The target was a nucleotidyl transferase of the AbiEii/AbiGii toxin family from Pseudomonadota, or possibly one domain of it. Its binding site comprised two helical stretches and their adjoining loops, and the binder was a 78-residue minibinder.

Target sequence: MSSNFALKIHALLCRPYLKGRDWYDFNWYVKHRVQPNLPHLQAALLQLGPWKNERITVDMDWLRHAMMEKIASVDWNEAAMDVERFLKPAEQQSLRLWRERFFESKVESLMRRG

Starting binder sequence: QEPETLEELKAFFREELPALYEHAEKEGNFQLLLDFAEELEEDPDLRDDGSESEEAFRARARRYRRVAKLLLRLAAAQ

Backbone model:
């Protein structure tokens, strides 16, 4: 699961368009205490995306900063609406929590486990 | 033209996905190549080369998937 989480983060950071499912899945991985495979994430980022051919070192501090920057750029109402139709009614209730501070706290929770 | 032997399959990925291949080889885990190929195939929005059409990107991802499956099969037979 740690490698699957790493690829989800890769898609989340590198996709040029908003996809609410990415953020729903991110929350799921954090809730279930999955740690991302950082060497795998680094390899994927160096292979494809805006960091391709750069000299980055992906540690938890790098990941925190990249995630916080991405979170600041997201329209959370749009993200929630984008994923809503794919969720069961019970799952949809969590979408009312979606805002910048909610996902910032999820990133902090991830950092405490690493 | 298509890679067929274990060494040809490895060379294919060493050339096509050098950063990911180096990591997969170091970890002894070629499933990572298949997983990456499947991510690309299902998510054409990850395309970062404006000169490559979405159709070409999907075809490239499908080729990676096919080659990765064969690599896994032959590596498991070792």
């Amino acid at each position: 699961m740690s490698s699957n989480f790493a690829l989800k983060i890769h898609a989340l950071l590198c996709r040029p368009y908003l996809k609410g499912r990415d953020w729903y899945d991110f929350n799921w991985y954090v809730k279930h205490r999955v740690q991302p495979n950082l060497p795998h994430l680094q390899a994927a980022l160096l292979q494809l995306g805006p960091w391709k051919n750069e000299r980055i070192t992906v540690d938890m501090d790098w990941l925190r900063h990249a995630m916080m920057e991405k979170i600041a750029s997201v329209d959370w109402n749009e993200a929630a609406m984008d994923v809503e139709r794919f969720l069961k009614p019970a799952e949809q209730q969590s979408l009312r929590l979606w805002r910048e501070r909610f996902f910032e706290s999820k990133v902090e929770s991830l950092m405490r486990r690493g | 033209q298509e890679p067929e032997t274990l060494e040809e399959l490895k060379a294919f990925f060493r050339e096509e996905l050098p950063a990911l291949y180096e990591h997969a080889e170091k970890e002894g885990n070629f499933q990572l190549l298949l997983d990456f190929a499947e991510e690309l195939e299902e998510d054409p929005d990850l395309r970062d080369d404006g000169s490559e059409s979405e159709e070409a990107f999907r075809a490239r991802a499908r080729r990676y998937r096919r080659v990765a499956k064969l690599l896994l099969r032959l590596a498991a037979a070792q």

At the start, the binder's second helix lay against target Pro39, His40, Ala43, Leu46 and Gln47. Its third helix met target His40, Gln47 and Leu48 and reached across to Leu7 and His10. In the following binder loop, Asp43 and Asp48 formed salt bridges with target Arg15 and Lys52, respectively.

Each mutant was made from the best design so far, called the parent, and compared with it. All structures, and every gain, loss or tie, were computed rather than measured.

With the starting design as the baseline, L32K lowered predicted affinity for the target. Leu32, in the binder's third helix, had rested against target His40. The mutant could not be placed on the target with confidence, so its contacts were unknown. A flexible, charged lysine may have been a poor substitute for leucine's nonpolar surface.

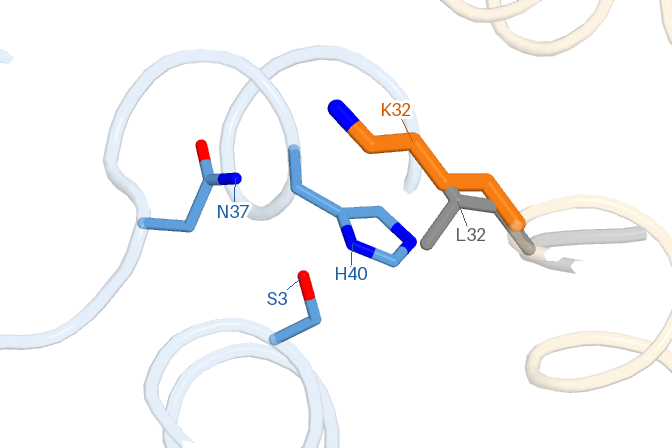
L32K near target Ser3, Asn37 and His40, with the old side chain in gray, the new one in orange and target residues in blue. Throughout, dashed lines are the polar contacts of just the one model drawn; the text goes by what most predictions agree on, which may be fewer bonds.

H23N was expected to strengthen the complex greatly. In the binder's second helix, His23 had touched target Pro39, His40 and Ala43, and the smaller asparagine gave up His40. Binder Ala19 gained target Ala43 and binder Leu20 gained Ala44, while contacts with target Gln47 were rearranged. Removing the ring may have let the helix settle more comfortably. This mutant became the parent.

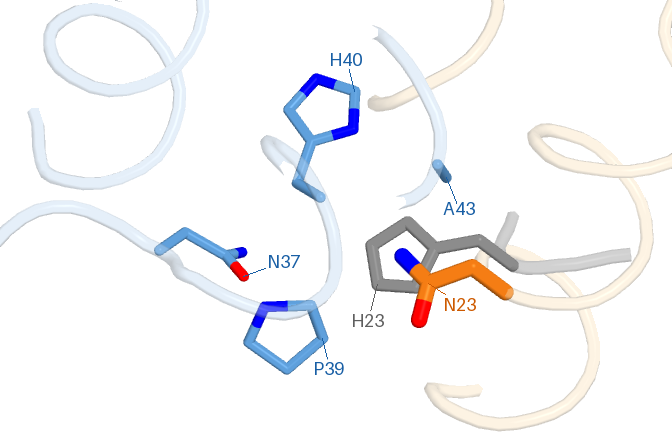
H23N with target Asn37, Pro39, His40 and Ala43.

Set against its parent, the L32I mutant was predicted to bind much more weakly. Isoleucine still touched target His40, but binder Asn23 left target Pro39, and binder Asp48 lost its hydrogen bond to the backbone of target Gly49. Branching closer to the backbone may have shifted the binder, and renewed contacts with target Gln47 did not compensate.

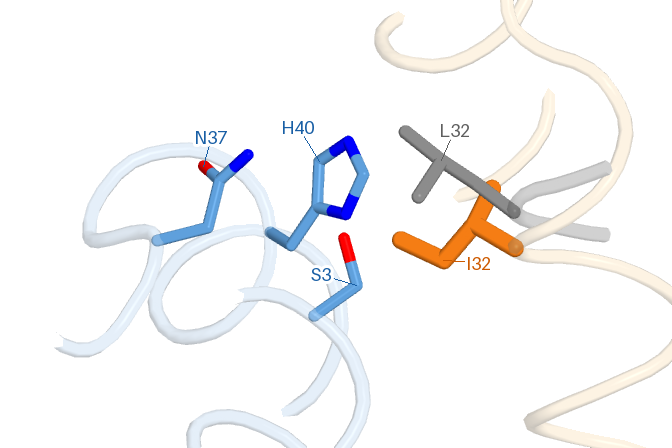
L32I with target Ser3, Asn37 and His40.

The A19L mutant was expected to bind far more weakly than the parent. Ala19, in the binder's second helix, had sat against target Ala43 and made a backbone hydrogen bond to Gln47. No reliable arrangement of the complex emerged with leucine, so crowding by the larger side chain was only a plausible guess.

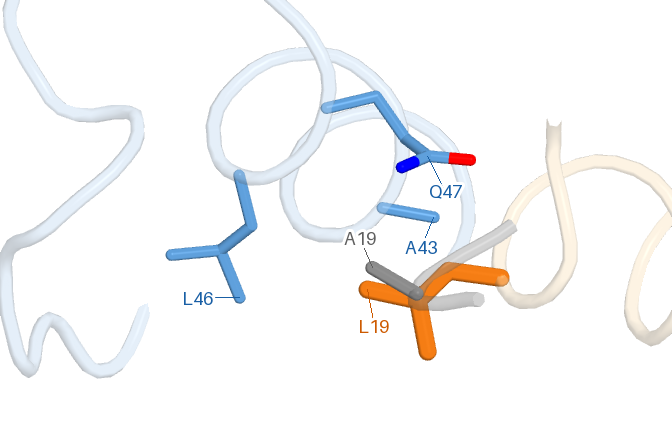
A19L with target Ala43, Leu46 and Gln47.

Relative to the parent, L20I raised predicted affinity sharply. Leucine at this second-helix position had contacted target Ala43, Ala44 and Gln47. Isoleucine kept all three, reached His40 and added a backbone hydrogen bond to Gln47. Binder Ala19 and Phe36 also closed on Gln47 and binder Asp35 bonded to target Ser3, although binder Glu16 lost its backbone bond to Gln47. Since the two side chains are isomers, the gain presumably came from shape. L20I was carried forward with H23N.

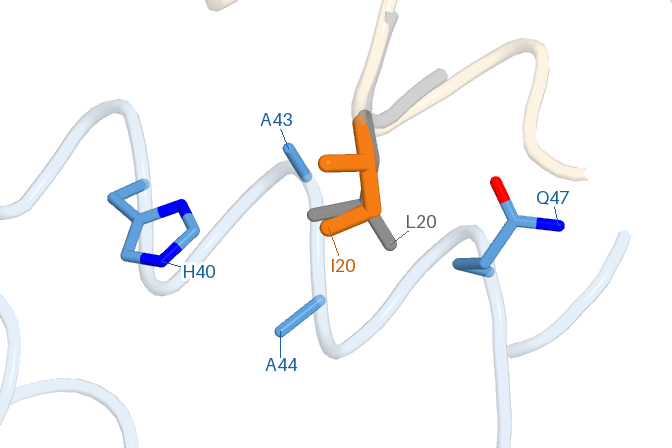
L20I with target His40, Ala43, Ala44 and Gln47.

The reversion N23H was expected to weaken the complex considerably. Histidine regained target His40, but binder Ala19 lost target Ala43, and the hydrogen bonds to target Ser3 and Gly49 disappeared. The ring seemed to gain its extra contact at the expense of the fit elsewhere.

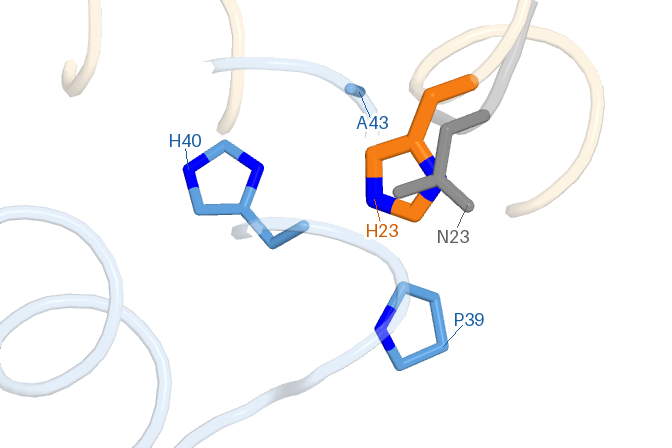
N23H with target Pro39, His40 and Ala43.

Between the L32H mutant and its parent, the mutant was the weaker predicted binder. Histidine lay against target His40 as leucine had, and no other contact changed. The contacts therefore did not explain the loss.

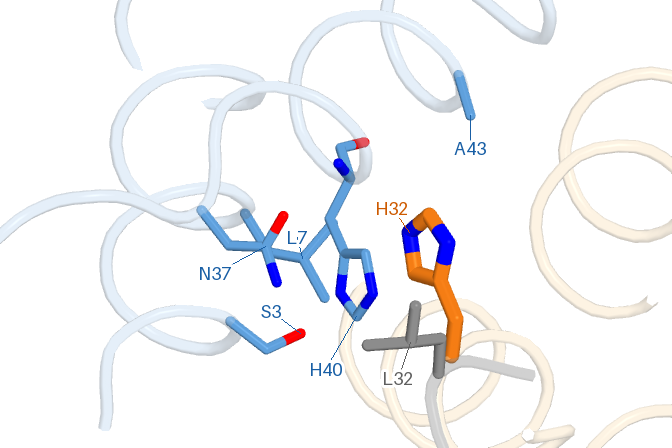
L32H with target Ser3, Leu7, Asn37, His40 and Ala43.

The F36Y mutant was expected to hold the target much less tightly than the parent. From the binder's third helix, Phe36 had touched target Ala44, Gln47 and Leu48. Tyrosine exchanged Leu48 for Leu7, and binder Asp48 lost its bond to target Gly49. Burying a hydroxyl without a partner is costly, which may have displaced the ring in this largely nonpolar patch.

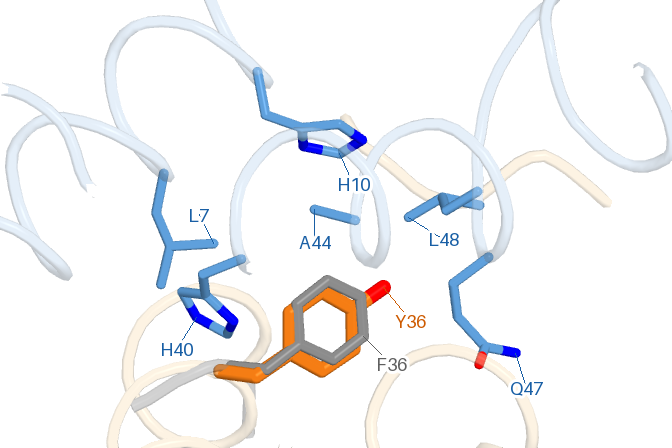
F36Y with target Leu7, His10, His40, Ala44, Gln47 and Leu48.

With the parent as the baseline, E39L lowered predicted affinity steeply. Glu39, in the binder's third helix, had leaned on target Leu7 and hydrogen-bonded to His10, and leucine kept only Leu7. The bond to target Ser3 also vanished. In the binder's loop, Leu46 moved from target Ala11 to Cys14 and Arg15, and Asp43 gained a salt bridge with target Lys19. This wider rearrangement may have contributed to the loss.

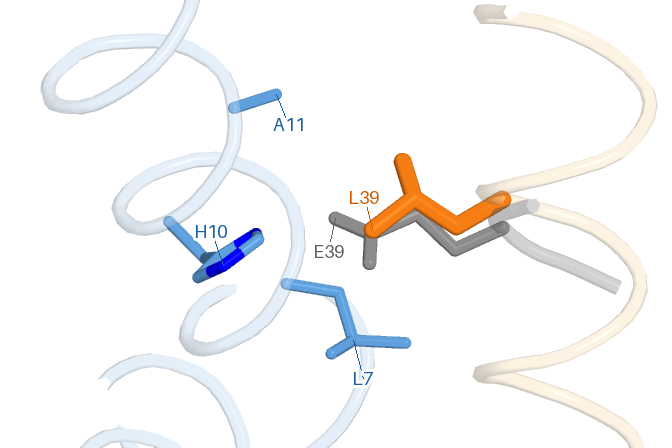
E39L with target Leu7, His10 and Ala11.

L40Y was expected to weaken the complex greatly. Leu40, in the binder's third helix, had only grazed target Leu48, whereas tyrosine pressed against it. Binder Asp48 lost its own contact there, and binder Leu46 left target Ala11 for Cys14 and Leu48. The large ring apparently took up room that the binder's loop had been using.

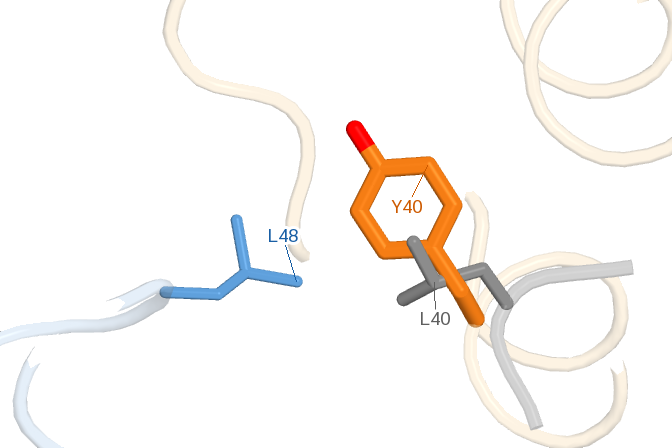
L40Y with target Leu48.

The E39V mutant and its parent were predicted to bind about equally. Valine kept target Leu7, while the hydrogen bonds to target His10 and Ser3 were lost, just as with leucine. Those losses alone were thus unlikely to explain E39L. One difference was that the smaller valine left the loop's contacts intact. The parent was retained.

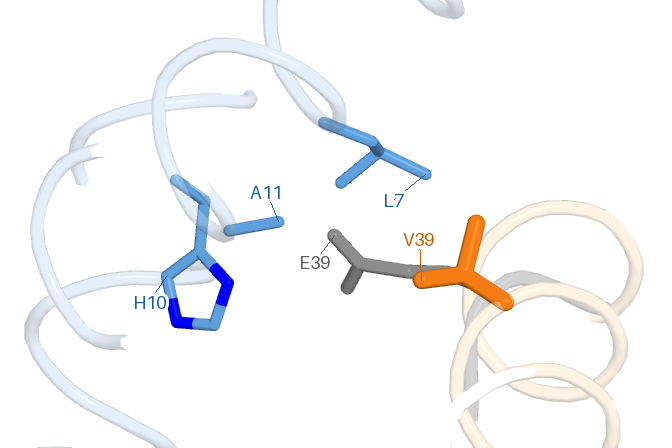
E39V with target Leu7, His10 and Ala11.

The L17H mutant was expected to bind far more weakly than the parent. Leu17, in the loop before the binder's second helix, had rested on target Gln47. Histidine kept that contact and added a hydrogen bond, but binder Ala19 and Ile20 both lost their backbone bonds to Gln47, and Ala19 lost target Leu46. Histidine may have drawn the glutamine away from better partners, a cost that new contacts elsewhere did not repay.

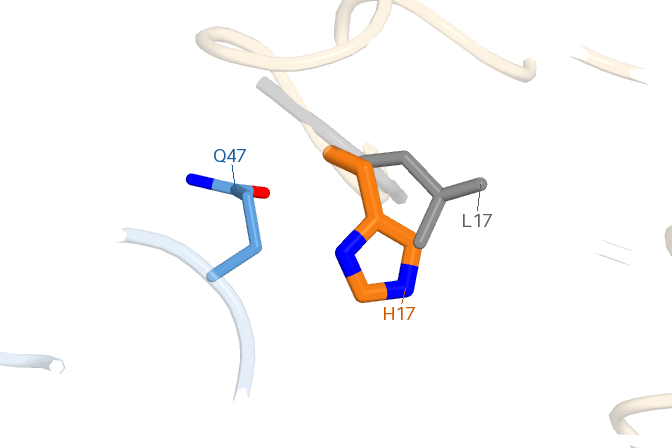
L17H with target Gln47.

Relative to the parent, L17K lowered predicted affinity by a wide margin. Lysine still lay along target Gln47, but binder Ala19 lost target Ala43 and binder Asp48 lost its bond to target Gly49. These indirect changes suggested that leucine helped position the binder as well as touching the target.

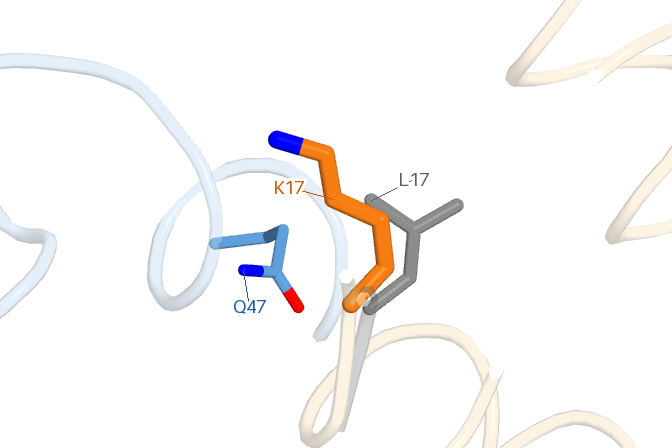
L17K with target Gln47.

N23A was expected to weaken the complex. Asparagine had covered target Pro39 and Ala43, while alanine merely brushed Ala43. Binder Ala19 lost Ala43 and the bond to target Ser3 broke, although binder Glu27 gained a hydrogen bond to target His40. Shrinking this side chain seemed useful only as long as it could still reach the target.

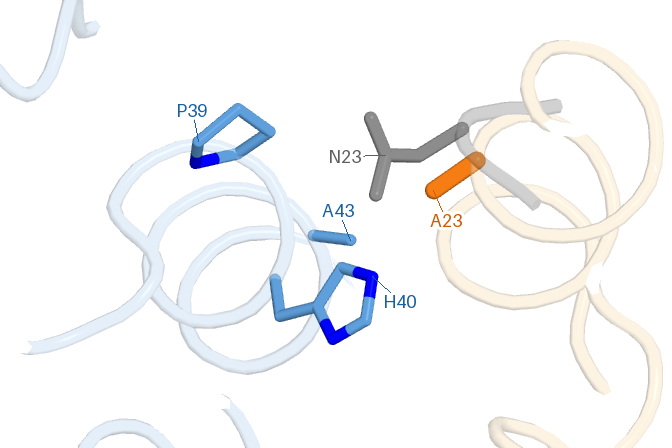
N23A with target Pro39, His40 and Ala43.

Set against its parent, the E39H mutant was predicted to bind more tightly. Histidine touched target Leu7 and hydrogen-bonded to His10, as glutamate had, so the contacts did not account for the gain. Perhaps a mostly neutral ring sat more easily beside leucine than a charged carboxylate while preserving the bond. E39H joined L20I/H23N in the new parent.

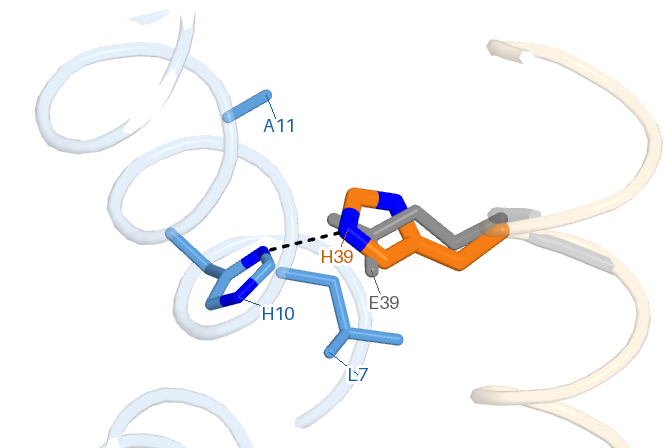
E39H with target Leu7, His10 and Ala11.

Made in this new parent, the N23H mutant was again expected to bind more weakly. Histidine recovered target His40, but binder Ile20 lost it, binder Ala19 lost target Ala43, and the bond to target Ser3 broke. The recurring pattern supported the idea that the ring hindered the seating of the second helix.

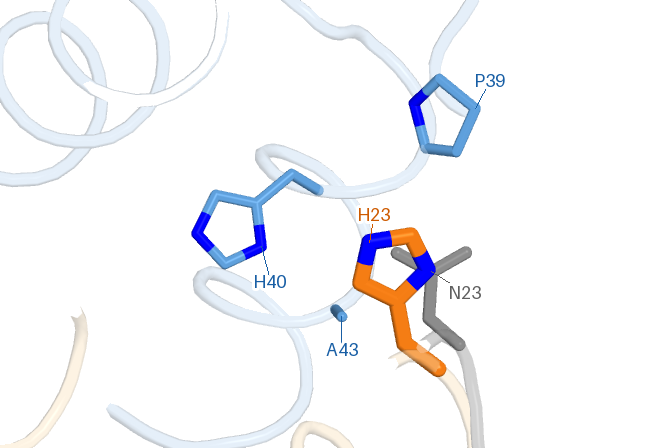
N23H with target Pro39, His40 and Ala43.

H39Y kept predicted affinity near the parent's baseline. Tyrosine retained target Leu7 and the bond to His10, added packing against His10 and Ala11, and hydrogen-bonded to the backbone of Leu7 and Ala11. Binder Leu46, however, lost target Ala11, which may have offset these additions. More contacts did not make a better design, and His39 stayed in the binder.

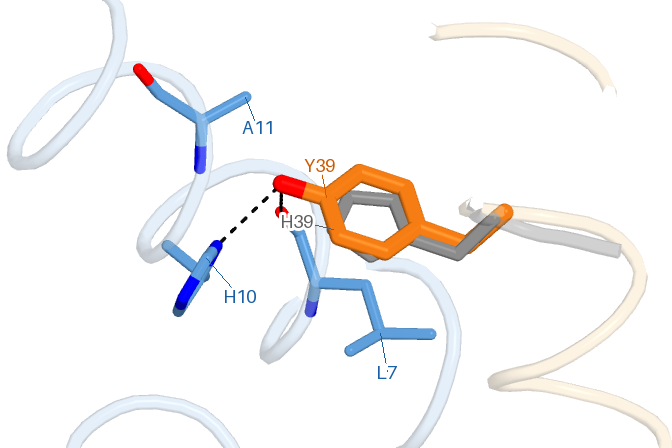
H39Y with target Leu7, His10 and Ala11.

E16T was expected to leave the strength of the complex essentially unchanged. At this position in the binder's first helix, both glutamate and threonine only skimmed target Gln47, and no other contact moved. The side chain appeared peripheral, and the mutation was not kept.

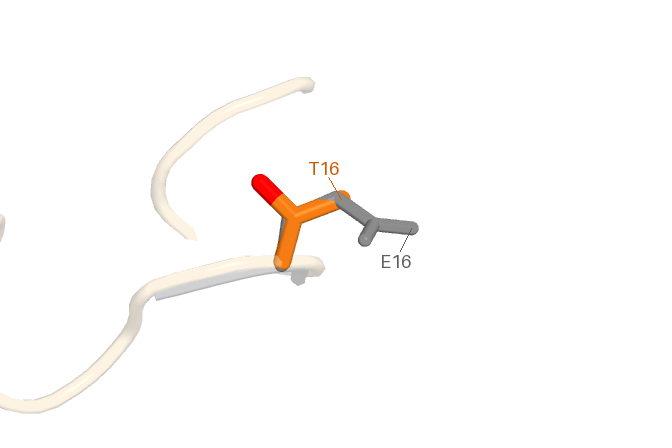
E16T, with no target residue close enough to be drawn.

Between the L17P mutant and its parent, the mutant was predicted to bind more weakly. Proline maintained contact with target Gln47, but binder Ile20 lost its backbone bond to that residue, binder Ala19 lost target Leu46, and binder Phe57 replaced Phe36 on target Leu48. Proline restricts the backbone, and may have altered how the loop led into the second helix.

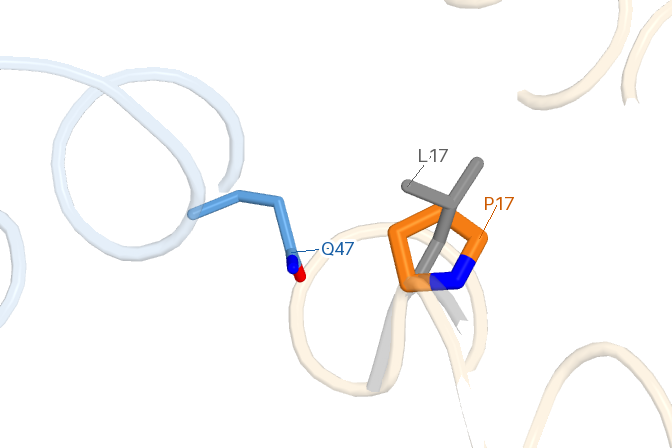
L17P with target Gln47.

The best design overall was L20I/H23N/E39H. It was predicted to bind far better than the starting design, and its interface was modelled with confidence.

Final binder sequence: QEPETLEELKAFFREELPAIYENAEKEGNFQLLLDFAEHLEEDPDLRDDGSESEEAFRARARRYRRVAKLLLRLAAAQ

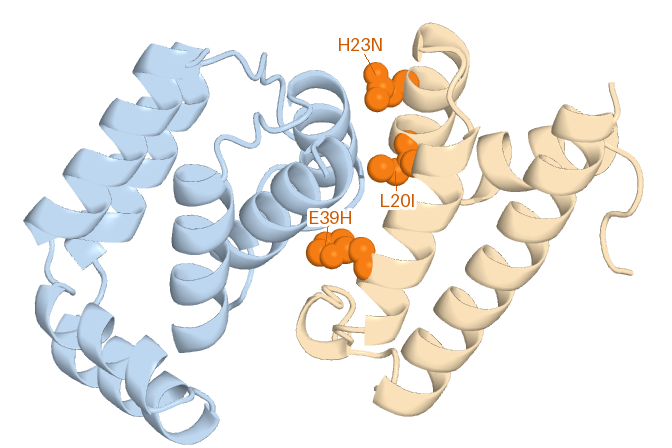
The final complex, with the target in pale blue, the binder in pale orange and the side chains that differ from the start as orange spheres.

The predictions favored a binder fitted closely to the target helix running from Pro39 to Gln47. On the binder's second helix, that meant a small alanine at 19, an isoleucine at 20 and a medium-sized asparagine at 23, with the backbones of 19 and 20 hydrogen-bonded to target Gln47. Around these, the preferred binder residues were nonpolar: Leu17 beside target Gln47, Leu32 against target His40, and Phe36 among target Leu7, Ala44, Gln47 and Leu48. Binder position 39 did best with histidine or tyrosine, rings able both to cover target Leu7 and to bond to His10. At the edges, binder Asp35, Asp43, Asp45 and Asp48 made polar contacts with target Ser3, Arg15, Tyr17 and Lys52, respectively, though none of these aspartates was tested by mutation.

The predictions disfavored extra bulk at binder positions 19 and 40, histidine or alanine at 23, a hydroxyl on the ring at 36, leucine at 39, and every replacement tried for the leucines at 17 and 32. They generally favored preserving the fit of the whole interface over adding a local contact that disturbed the binder's second helix or the loop after its third.